Target, an ATP-binding protein from Chloroflexota: MSVNDRLVIDSRTEEIVRARDWLAEQAIRAKFSRETVGDLKLALTEAVSNVVCHSYDSEPGHQIILSLSVDDEALILTIRDFGRPFDVSLYQPPDLNKLHEGGYGVFLIHSLMDQVDYDTSSGAGATLTLVKRRSKNPSIGQVGEHT

Starting antibody Fv, with each chain numbered sequentially: VH: QVQLQQSGPGLVKPSGTLSLTCAVSGASARSLYVWSWVRQSPGRGLEWIGGIYFGRSINYSPSLKSRVTMSVDQPKNQFSLHLTSVTAADTAVYYCARREAKNQYWGQGTLVTVSS VL: DIQLTQSPSSLSVSVGDRVTITCRASQAIFILLAWYQQKPGKAPKLLLYAASRLKSGVPSRFSGSGSGTDFTLTISSLQPEDFATYYCQHSGLQQFFGGGTKVEIK

Predicted complex (target, then binder):
């Protein structure tokens, strides 16, 4: 199933729920497994949280543009912001005693996706691109994907 | 696809500096990545030395941080390790590794012997 | 610092056996744990990432579980090519390895 969709959210932490629900609905319609939908939701949560907290310094009223493209090979999610580019040199180790949602940072995104690209070449914010490929292992996929 | 090729001398004198370079080919220019160096003394387990995360952030193993530096030469697509004041305890096979999302790539390994 | 304690340090087993290897983190690391297989003279090979996700091309007899501090690698029915040393690794900021588990023919 081919899907192209876009969601614009405000730079507020409350918007993460709306973004997650939007992504989950599209991924379920595209017949991704419950595990993959979960991984996508985790990665999206970290990505949007980084934009709100670090790119926009928790200031509301800024745009975050979520773009989704799904085909028979992969789901591609793009998170576009117009704030300060993410600087990994400012990364603090997670406070494991206080982490409830998010806060595992780019390591979690990096661990769950098939491809992660980060582009700041526009000079005005950044684009984070996340790719999740469909499973090609015939033995594993028999039960999952609402078949 | 992504391939890592290591280079550098296999013999280093005590008190000298161990220097290794890892060249990458086939890597995406915009991919977020983790470079790391890992070593393995003969007959022993894997030891993480340190890494450069996502293009800039550097973290070294606490046991080695006073003697280790790492750098990336972006135009040459090269990742380098320097370990100073070496002793026989630093004799090991050294691996560079690169992670791009969930994919992990390894160099061929370089045996470095610290000996007079 | 996050320490990984792997057990057992070695196993003597036969083809067809179920093999279970554990890795315990000194602090909660959520699912940021990878499992590797290493054969003599070779670089490590990634088997599982994010605690339980099977890397493409890895046989389904390999599985992983855990979240937080306690993690398990299981080989449901050992094959001759599975005799190797297995390592867990934290895939976060401090990427320490466990001590390894050598799986040997009985």

Both the structures and their effects on binding are computed, not measured.

## Round 1: VH 32 and 57

Glutamate goes in place of VH Leu32, which nestles against target Val116 and Tyr118, and threonine in place of VH Ser57, which touches target Ser89. When these changes are modeled, the complex is greatly destabilized relative to the template, the best design so far. The binder shifts, and Glu32 lies near target Asp117, suggesting charge repulsion on top of lost hydrophobic contact.

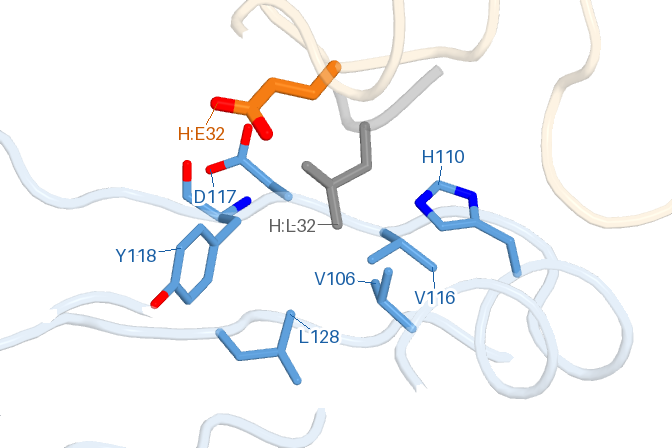
Glutamate in place of VH Leu32 near target Val116, Asp117 and Tyr118 (old side chain gray, new orange, target blue). Only one of the repeated predictions is pictured each time, with dashes for its possible hydrogen bonds; the description keeps to bonds found in a majority of the models.

## Round 2: VH 30 and VL 30

Isoleucine replaces VH Arg30, salt-bridged to target Asp119, and valine replaces VL Phe30, which rests on target Leu42, Tyr104 and Leu108. The model says this likely diminishes binding sharply. No reliable placement emerges; losing either the charge or the broad ring could be responsible.

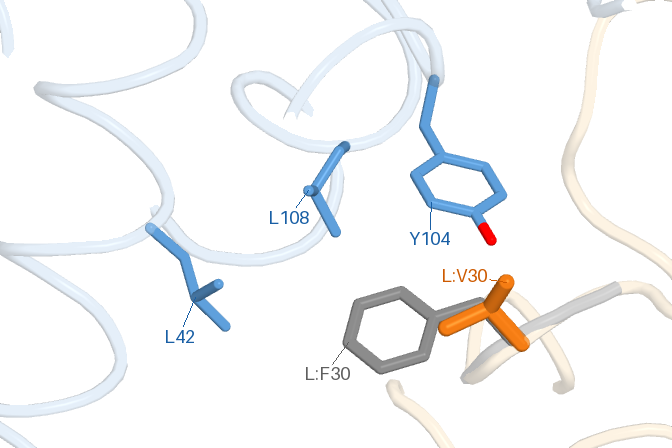
Valine in place of VL Phe30, overlaid near target Leu42, Tyr104 and Leu108.

## Round 3: VH 57 and 102

Histidine goes in place of VH Ser57, beside target Ser89, and tryptophan in place of VH Lys102, which pairs with target Asp114. The variant is predicted to bind far worse than the template. Its position is uncertain, but tryptophan may be too bulky for this polar spot.

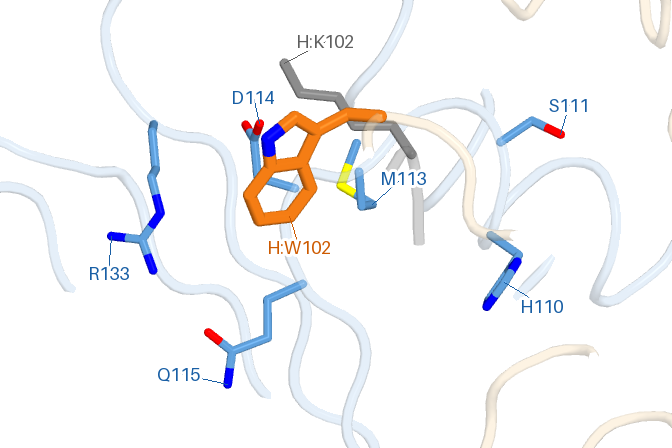
Tryptophan in place of VH Lys102, overlaid near target Met113 and Asp114.

## Round 4: VH 32 and 54

Methionine replaces VH Leu32, and histidine replaces VH Phe54, which contacts target Val88, Val106, Phe107 and His110. These swaps are expected to leave a much weaker binder. The model cannot settle on an arrangement; histidine's polarity may suit this largely hydrophobic patch poorly.

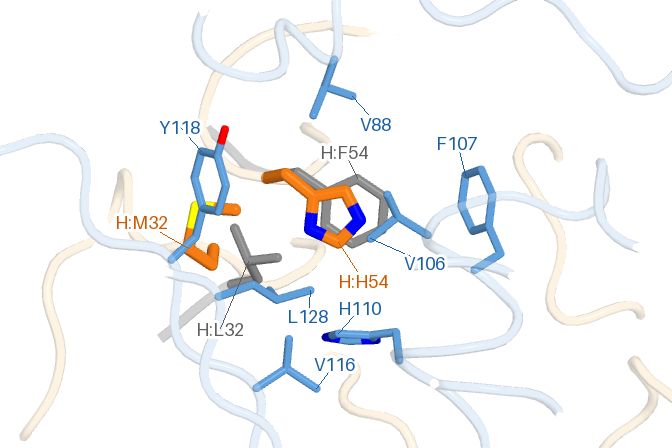
Methionine and histidine in place of VH Leu32 and Phe54, overlaid near target Phe107, His110 and Tyr118.

## Round 5: VL 49 and 93

Methionine goes in place of both VL Tyr49, which grazes target Ser111 and Lys132, and VL Leu93, which lies against target Tyr91, Pro93 and Phe107. In the model, this looks like a far worse binder. With no dependable structure, the cause stays open.

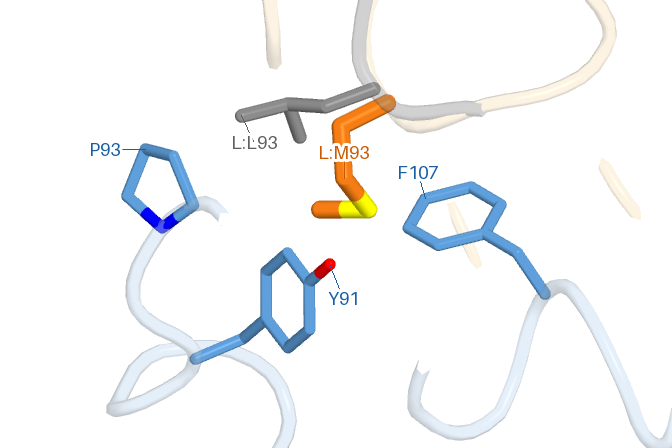
Methionine in place of VL Leu93, overlaid near target Tyr91, Pro93 and Phe107.

## Round 6: VH 56 and 101

Tyrosine replaces VH Arg56, salt-bridged to target Asp87, and valine replaces VH Ala101, whose backbone hydrogen-bonds to target His110. Predicted affinity falls steeply. The binder finds no convincing position, perhaps because branched valine crowds a close backbone approach.

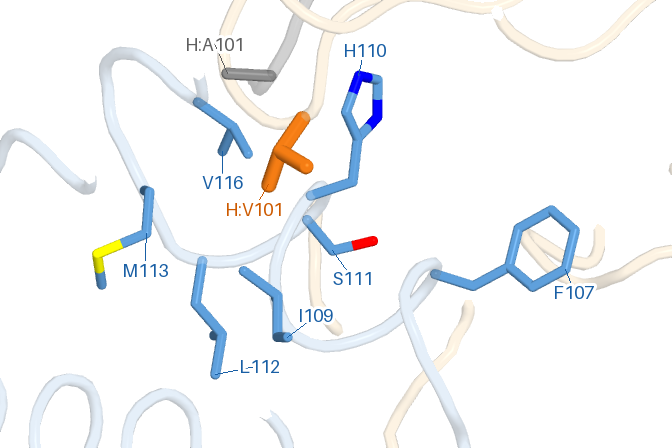
Valine in place of VH Ala101, overlaid near target His110 and Met113.

## Round 7: VH 32 and VL 53

Isoleucine goes in place of VH Leu32, and aspartate in place of VL Arg53, which meets target Glu35 and Asp39. The modeled complex is severely destabilized. Its geometry is unresolved, though aspartate would plausibly repel those acidic residues.

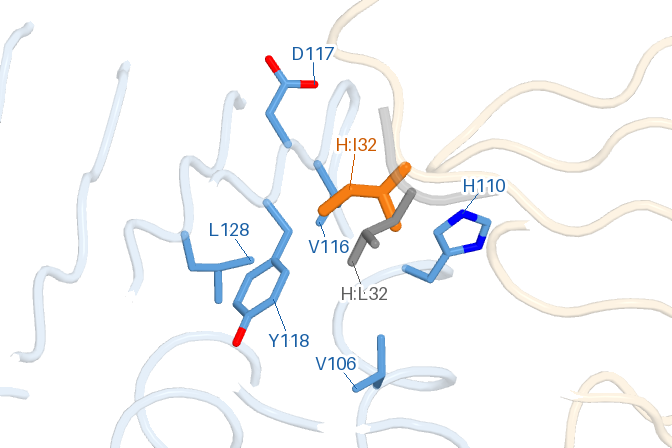
Isoleucine in place of VH Leu32, overlaid near target Val116 and Tyr118.

## Round 8: VH 32 and 99

Aspartate replaces VH Leu32, and proline replaces VH Arg99, which leans on target His110. According to the model, binding likely diminishes. Neither newcomer holds a lasting contact, and VH Ala101 loses its hydrogen bond to His110. Every replacement for Leu32 has fared poorly, hinting that leucine's shape matters, although none came alone.

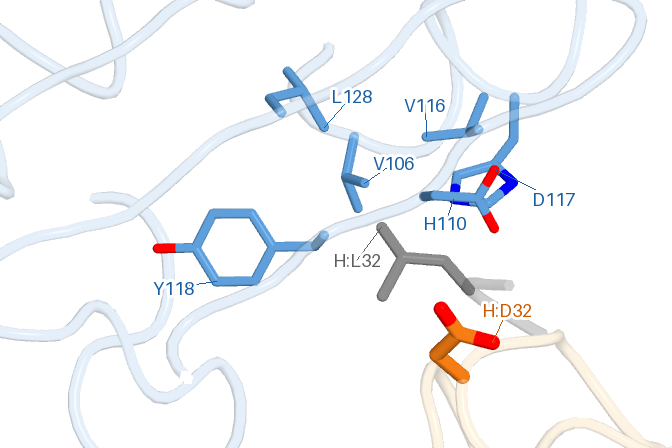
Aspartate in place of VH Leu32 near target His110, Val116 and Tyr118.

## Round 9: VH 31 and 54

Asparagine goes in place of VH Ser31, which brushes target Val116 and Asp117, and valine in place of VH Phe54. The variant is a worse predicted binder than the template. Asn31 stays peripheral, while Val54 only skims target Val88, apparently too short to cover phenylalanine's patch.

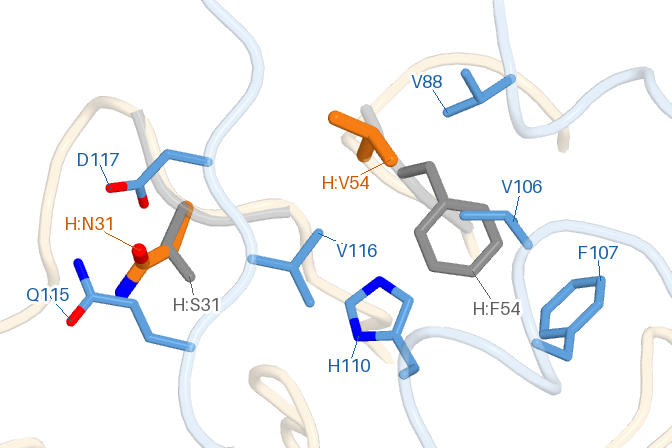
Asparagine and valine in place of VH Ser31 and Phe54 near target Val88, Phe107 and Asp117.

## Round 10: VH 30 and 99

Glutamine replaces VH Arg30, the partner of target Asp119, and leucine replaces VH Arg99, beside target His110. The swaps should leave a weaker binder, by the model's estimate. Neither new residue engages the target consistently, and the binder moves, parting VH Leu32 from target Val116. The arginines may have helped hold it in register.

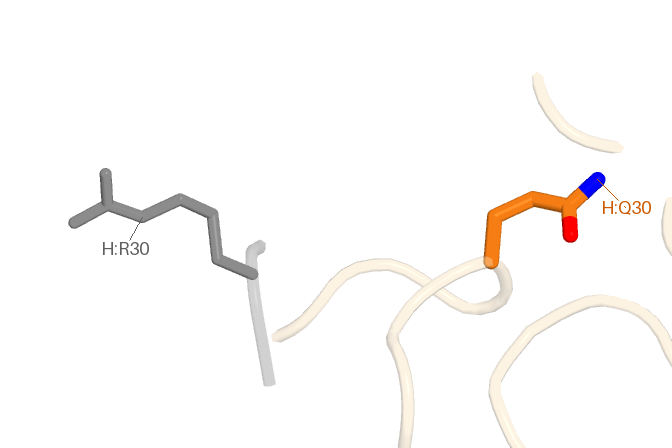
Glutamine in place of VH Arg30, with the old binder overlaid and no target residue close enough to draw.

## Round 11: VL 32 and 54

Isoleucine goes in place of VL Leu32, which sits against target Tyr104, Phe107 and Leu108, and glutamate in place of VL Leu54, which has no regular contact. The predicted binder looks far worse. No trustworthy placement results; isoleucine's earlier branching may fit this helical surface badly.

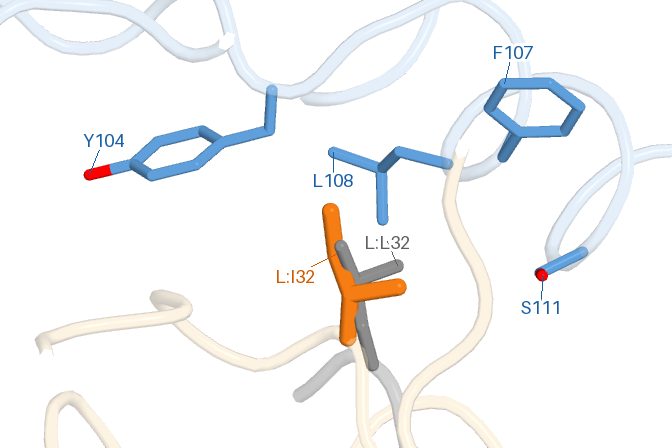
Isoleucine in place of VL Leu32 near target Tyr104, Phe107 and Leu108.

## Round 12: VH 30 and VL 91

Asparagine replaces VH Arg30, which contacts target Asp117 and Asp119, and phenylalanine replaces VL Ser91, which just reaches target Phe107 and Ser111. Predicted affinity rises, and this becomes the template. Asn30 gives up the salt bridge but forms a backbone hydrogen bond with target Tyr118, while Phe91 settles against target Phe107 and His110. Either gain may offset the contacts lost by VH Arg56 and Arg99.

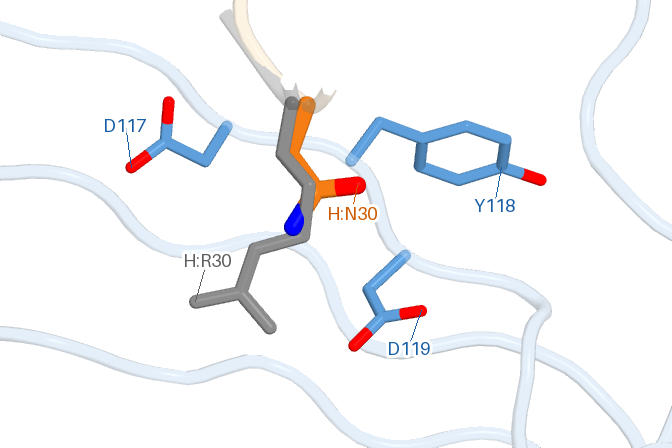
Asparagine in place of VH Arg30 near target Asp117, Tyr118 and Asp119.

## Round 13: VH 101 and 102

Glycine goes in place of VH Ala101, hydrogen-bonded to target His110, and asparagine in place of VH Lys102, salt-bridged to target Asp114. The modeled complex is stabilized, and both changes enter the template. Gly101 touches only lightly, but Asn102 hydrogen-bonds to target Met113 and Asp114, and VH Asn103 now reaches the Asp114 backbone. Smaller residues probably let this loop, CDR-H3, fit more closely.

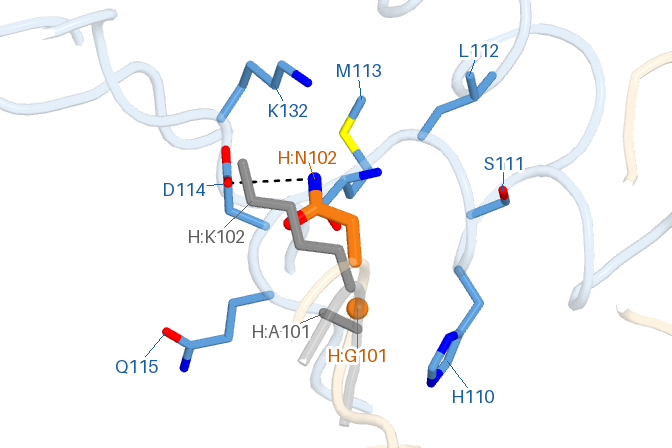
Glycine and asparagine in place of VH Ala101 and Lys102 near target His110, Met113 and Asp114.

## Round 14: VH 57 and VL 32

Arginine replaces VH Ser57, next to target Ser89, and phenylalanine replaces VL Leu32, against target Tyr104, Phe107 and Leu108. The model suggests greatly diminished binding and offers no firm arrangement. As in round 11, leucine's particular fit may be missed, though Arg57 could also contribute.

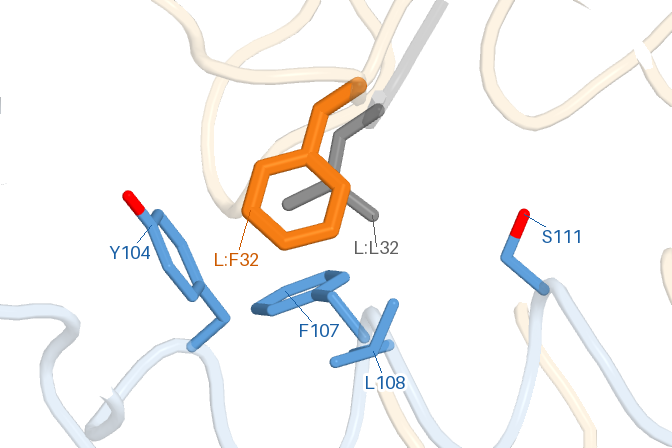
Phenylalanine in place of VL Leu32, overlaid near target Tyr104, Phe107 and Leu108.

## Round 15: VH 102 and VL 30

Lysine returns in place of VH Asn102, hydrogen-bonded to target Met113 and Asp114, and arginine replaces VL Phe30, which covers target Tyr104 and Leu108. The variant is computed to bind worse than the template. Lys102 forms a salt bridge with target Asp114, and Arg30 with target Glu46. However, Lys102 approaches target Lys132 and Arg30 leaves Leu108, so repulsion and lost packing may outweigh these bridges.

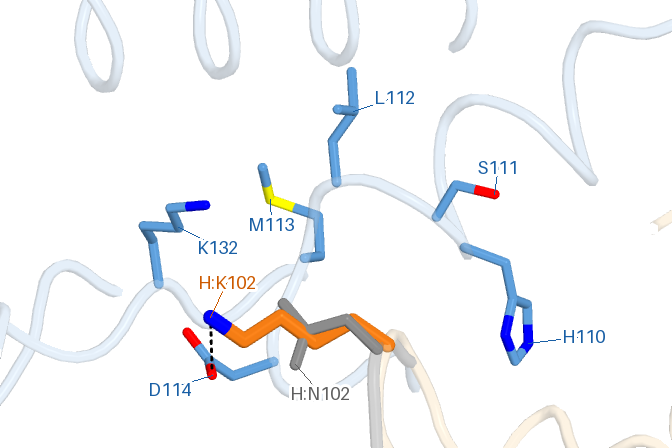
Lysine in place of VH Asn102 near target Asp114 and Lys132.

## Round 16: VH 28 and VL 49

Arginine goes in place of VH Ser28, which grazes target Asp117, and serine in place of VL Tyr49, which contacts target Ser111 and Lys132. These swaps are predicted to leave a stronger binder, which becomes the template. Arg28 lies along target Gln115 and forms a salt bridge with Asp117, while Ser49 hydrogen-bonds to the Ser111 backbone. Either could explain the gain.

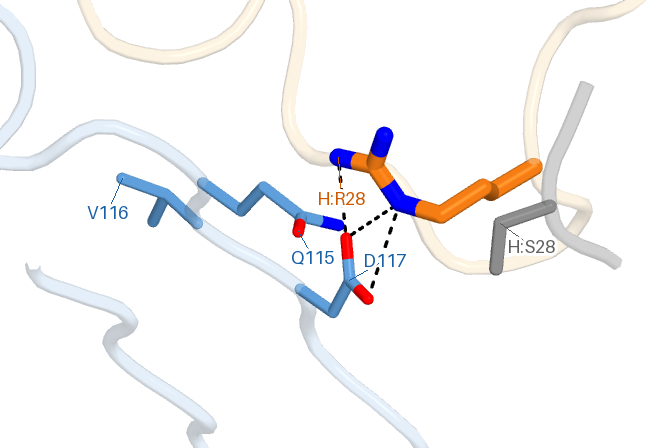
Arginine in place of VH Ser28 near target Gln115 and Asp117.

## Round 17: VH 30 and VL 49

Arginine returns in place of VH Asn30, backbone-bonded to target Tyr118, and leucine replaces VL Ser49, hydrogen-bonded to target Ser111. In the model this looks neither better nor worse, so the template stays. Arg30 keeps the backbone bond and regains the salt bridge with target Asp119, while Leu49 loses serine's hydrogen bond. The effects may cancel, or both may be small.

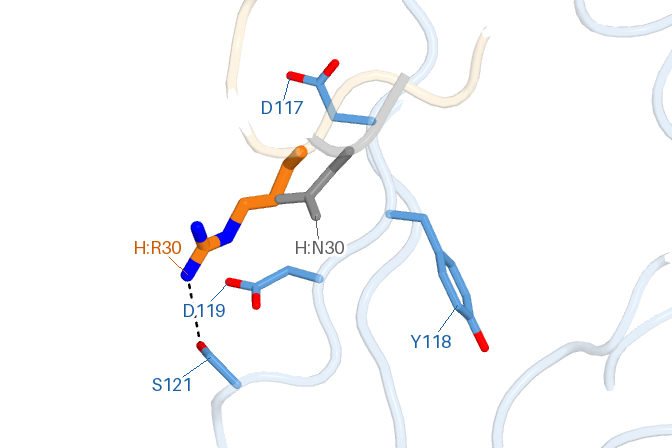
Arginine in place of VH Asn30 near target Asp117, Tyr118 and Asp119.

## What the predictions favor

The best design comes from round 16 and is predicted to bind far better than the start. It carries the new VH Arg28, Asn30, Gly101 and Asn102, and VL Ser49 and Phe91.

Its sequence: VH: QVQLQQSGPGLVKPSGTLSLTCAVSGARANSLYVWSWVRQSPGRGLEWIGGIYFGRSINYSPSLKSRVTMSVDQPKNQFSLHLTSVTAADTAVYYCARREGNNQYWGQGTLVTVSS VL: DIQLTQSPSSLSVSVGDRVTITCRASQAIFILLAWYQQKPGKAPKLLLSAASRLKSGVPSRFSGSGSGTDFTLTISSLQPEDFATYYCQHFGLQQFFGGGTKVEIK

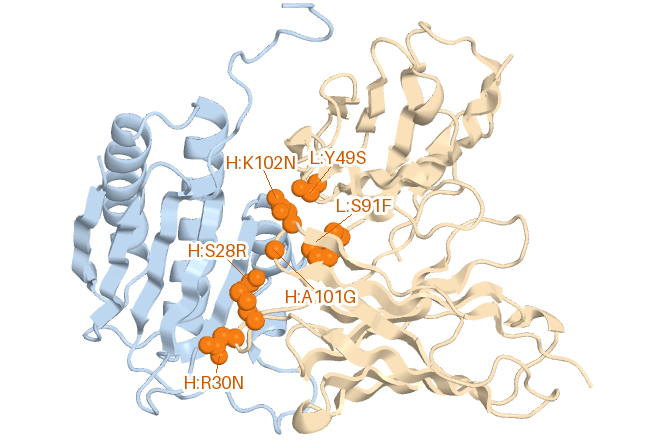
The final complex, with target pale blue, binder pale orange and changed side chains as orange spheres.

On the target helix spanning Tyr104 to Ser111, the predictions favor well-fitted hydrophobic side chains: aromatics at VH 53 and 54 and VL 30 and 91, and leucines at VL 32 and 93. Along target Met113 to Asp119, they favor backbone hydrogen bonds from VH 30, 32 and 102, with leucine at VH 32, asparagine or arginine at VH 30, and compact glycine and asparagine at VH 101 and 102. At the edges, arginines at VH 28 and VL 53 complement target Asp117 and Asp39.

The predictions discourage acidic residues at VH 32 or VL 53, bulk at VH 101 and 102, and replacing the interface leucines and phenylalanines, even conservatively. Because every change came with a partner, these single-position preferences remain inferences.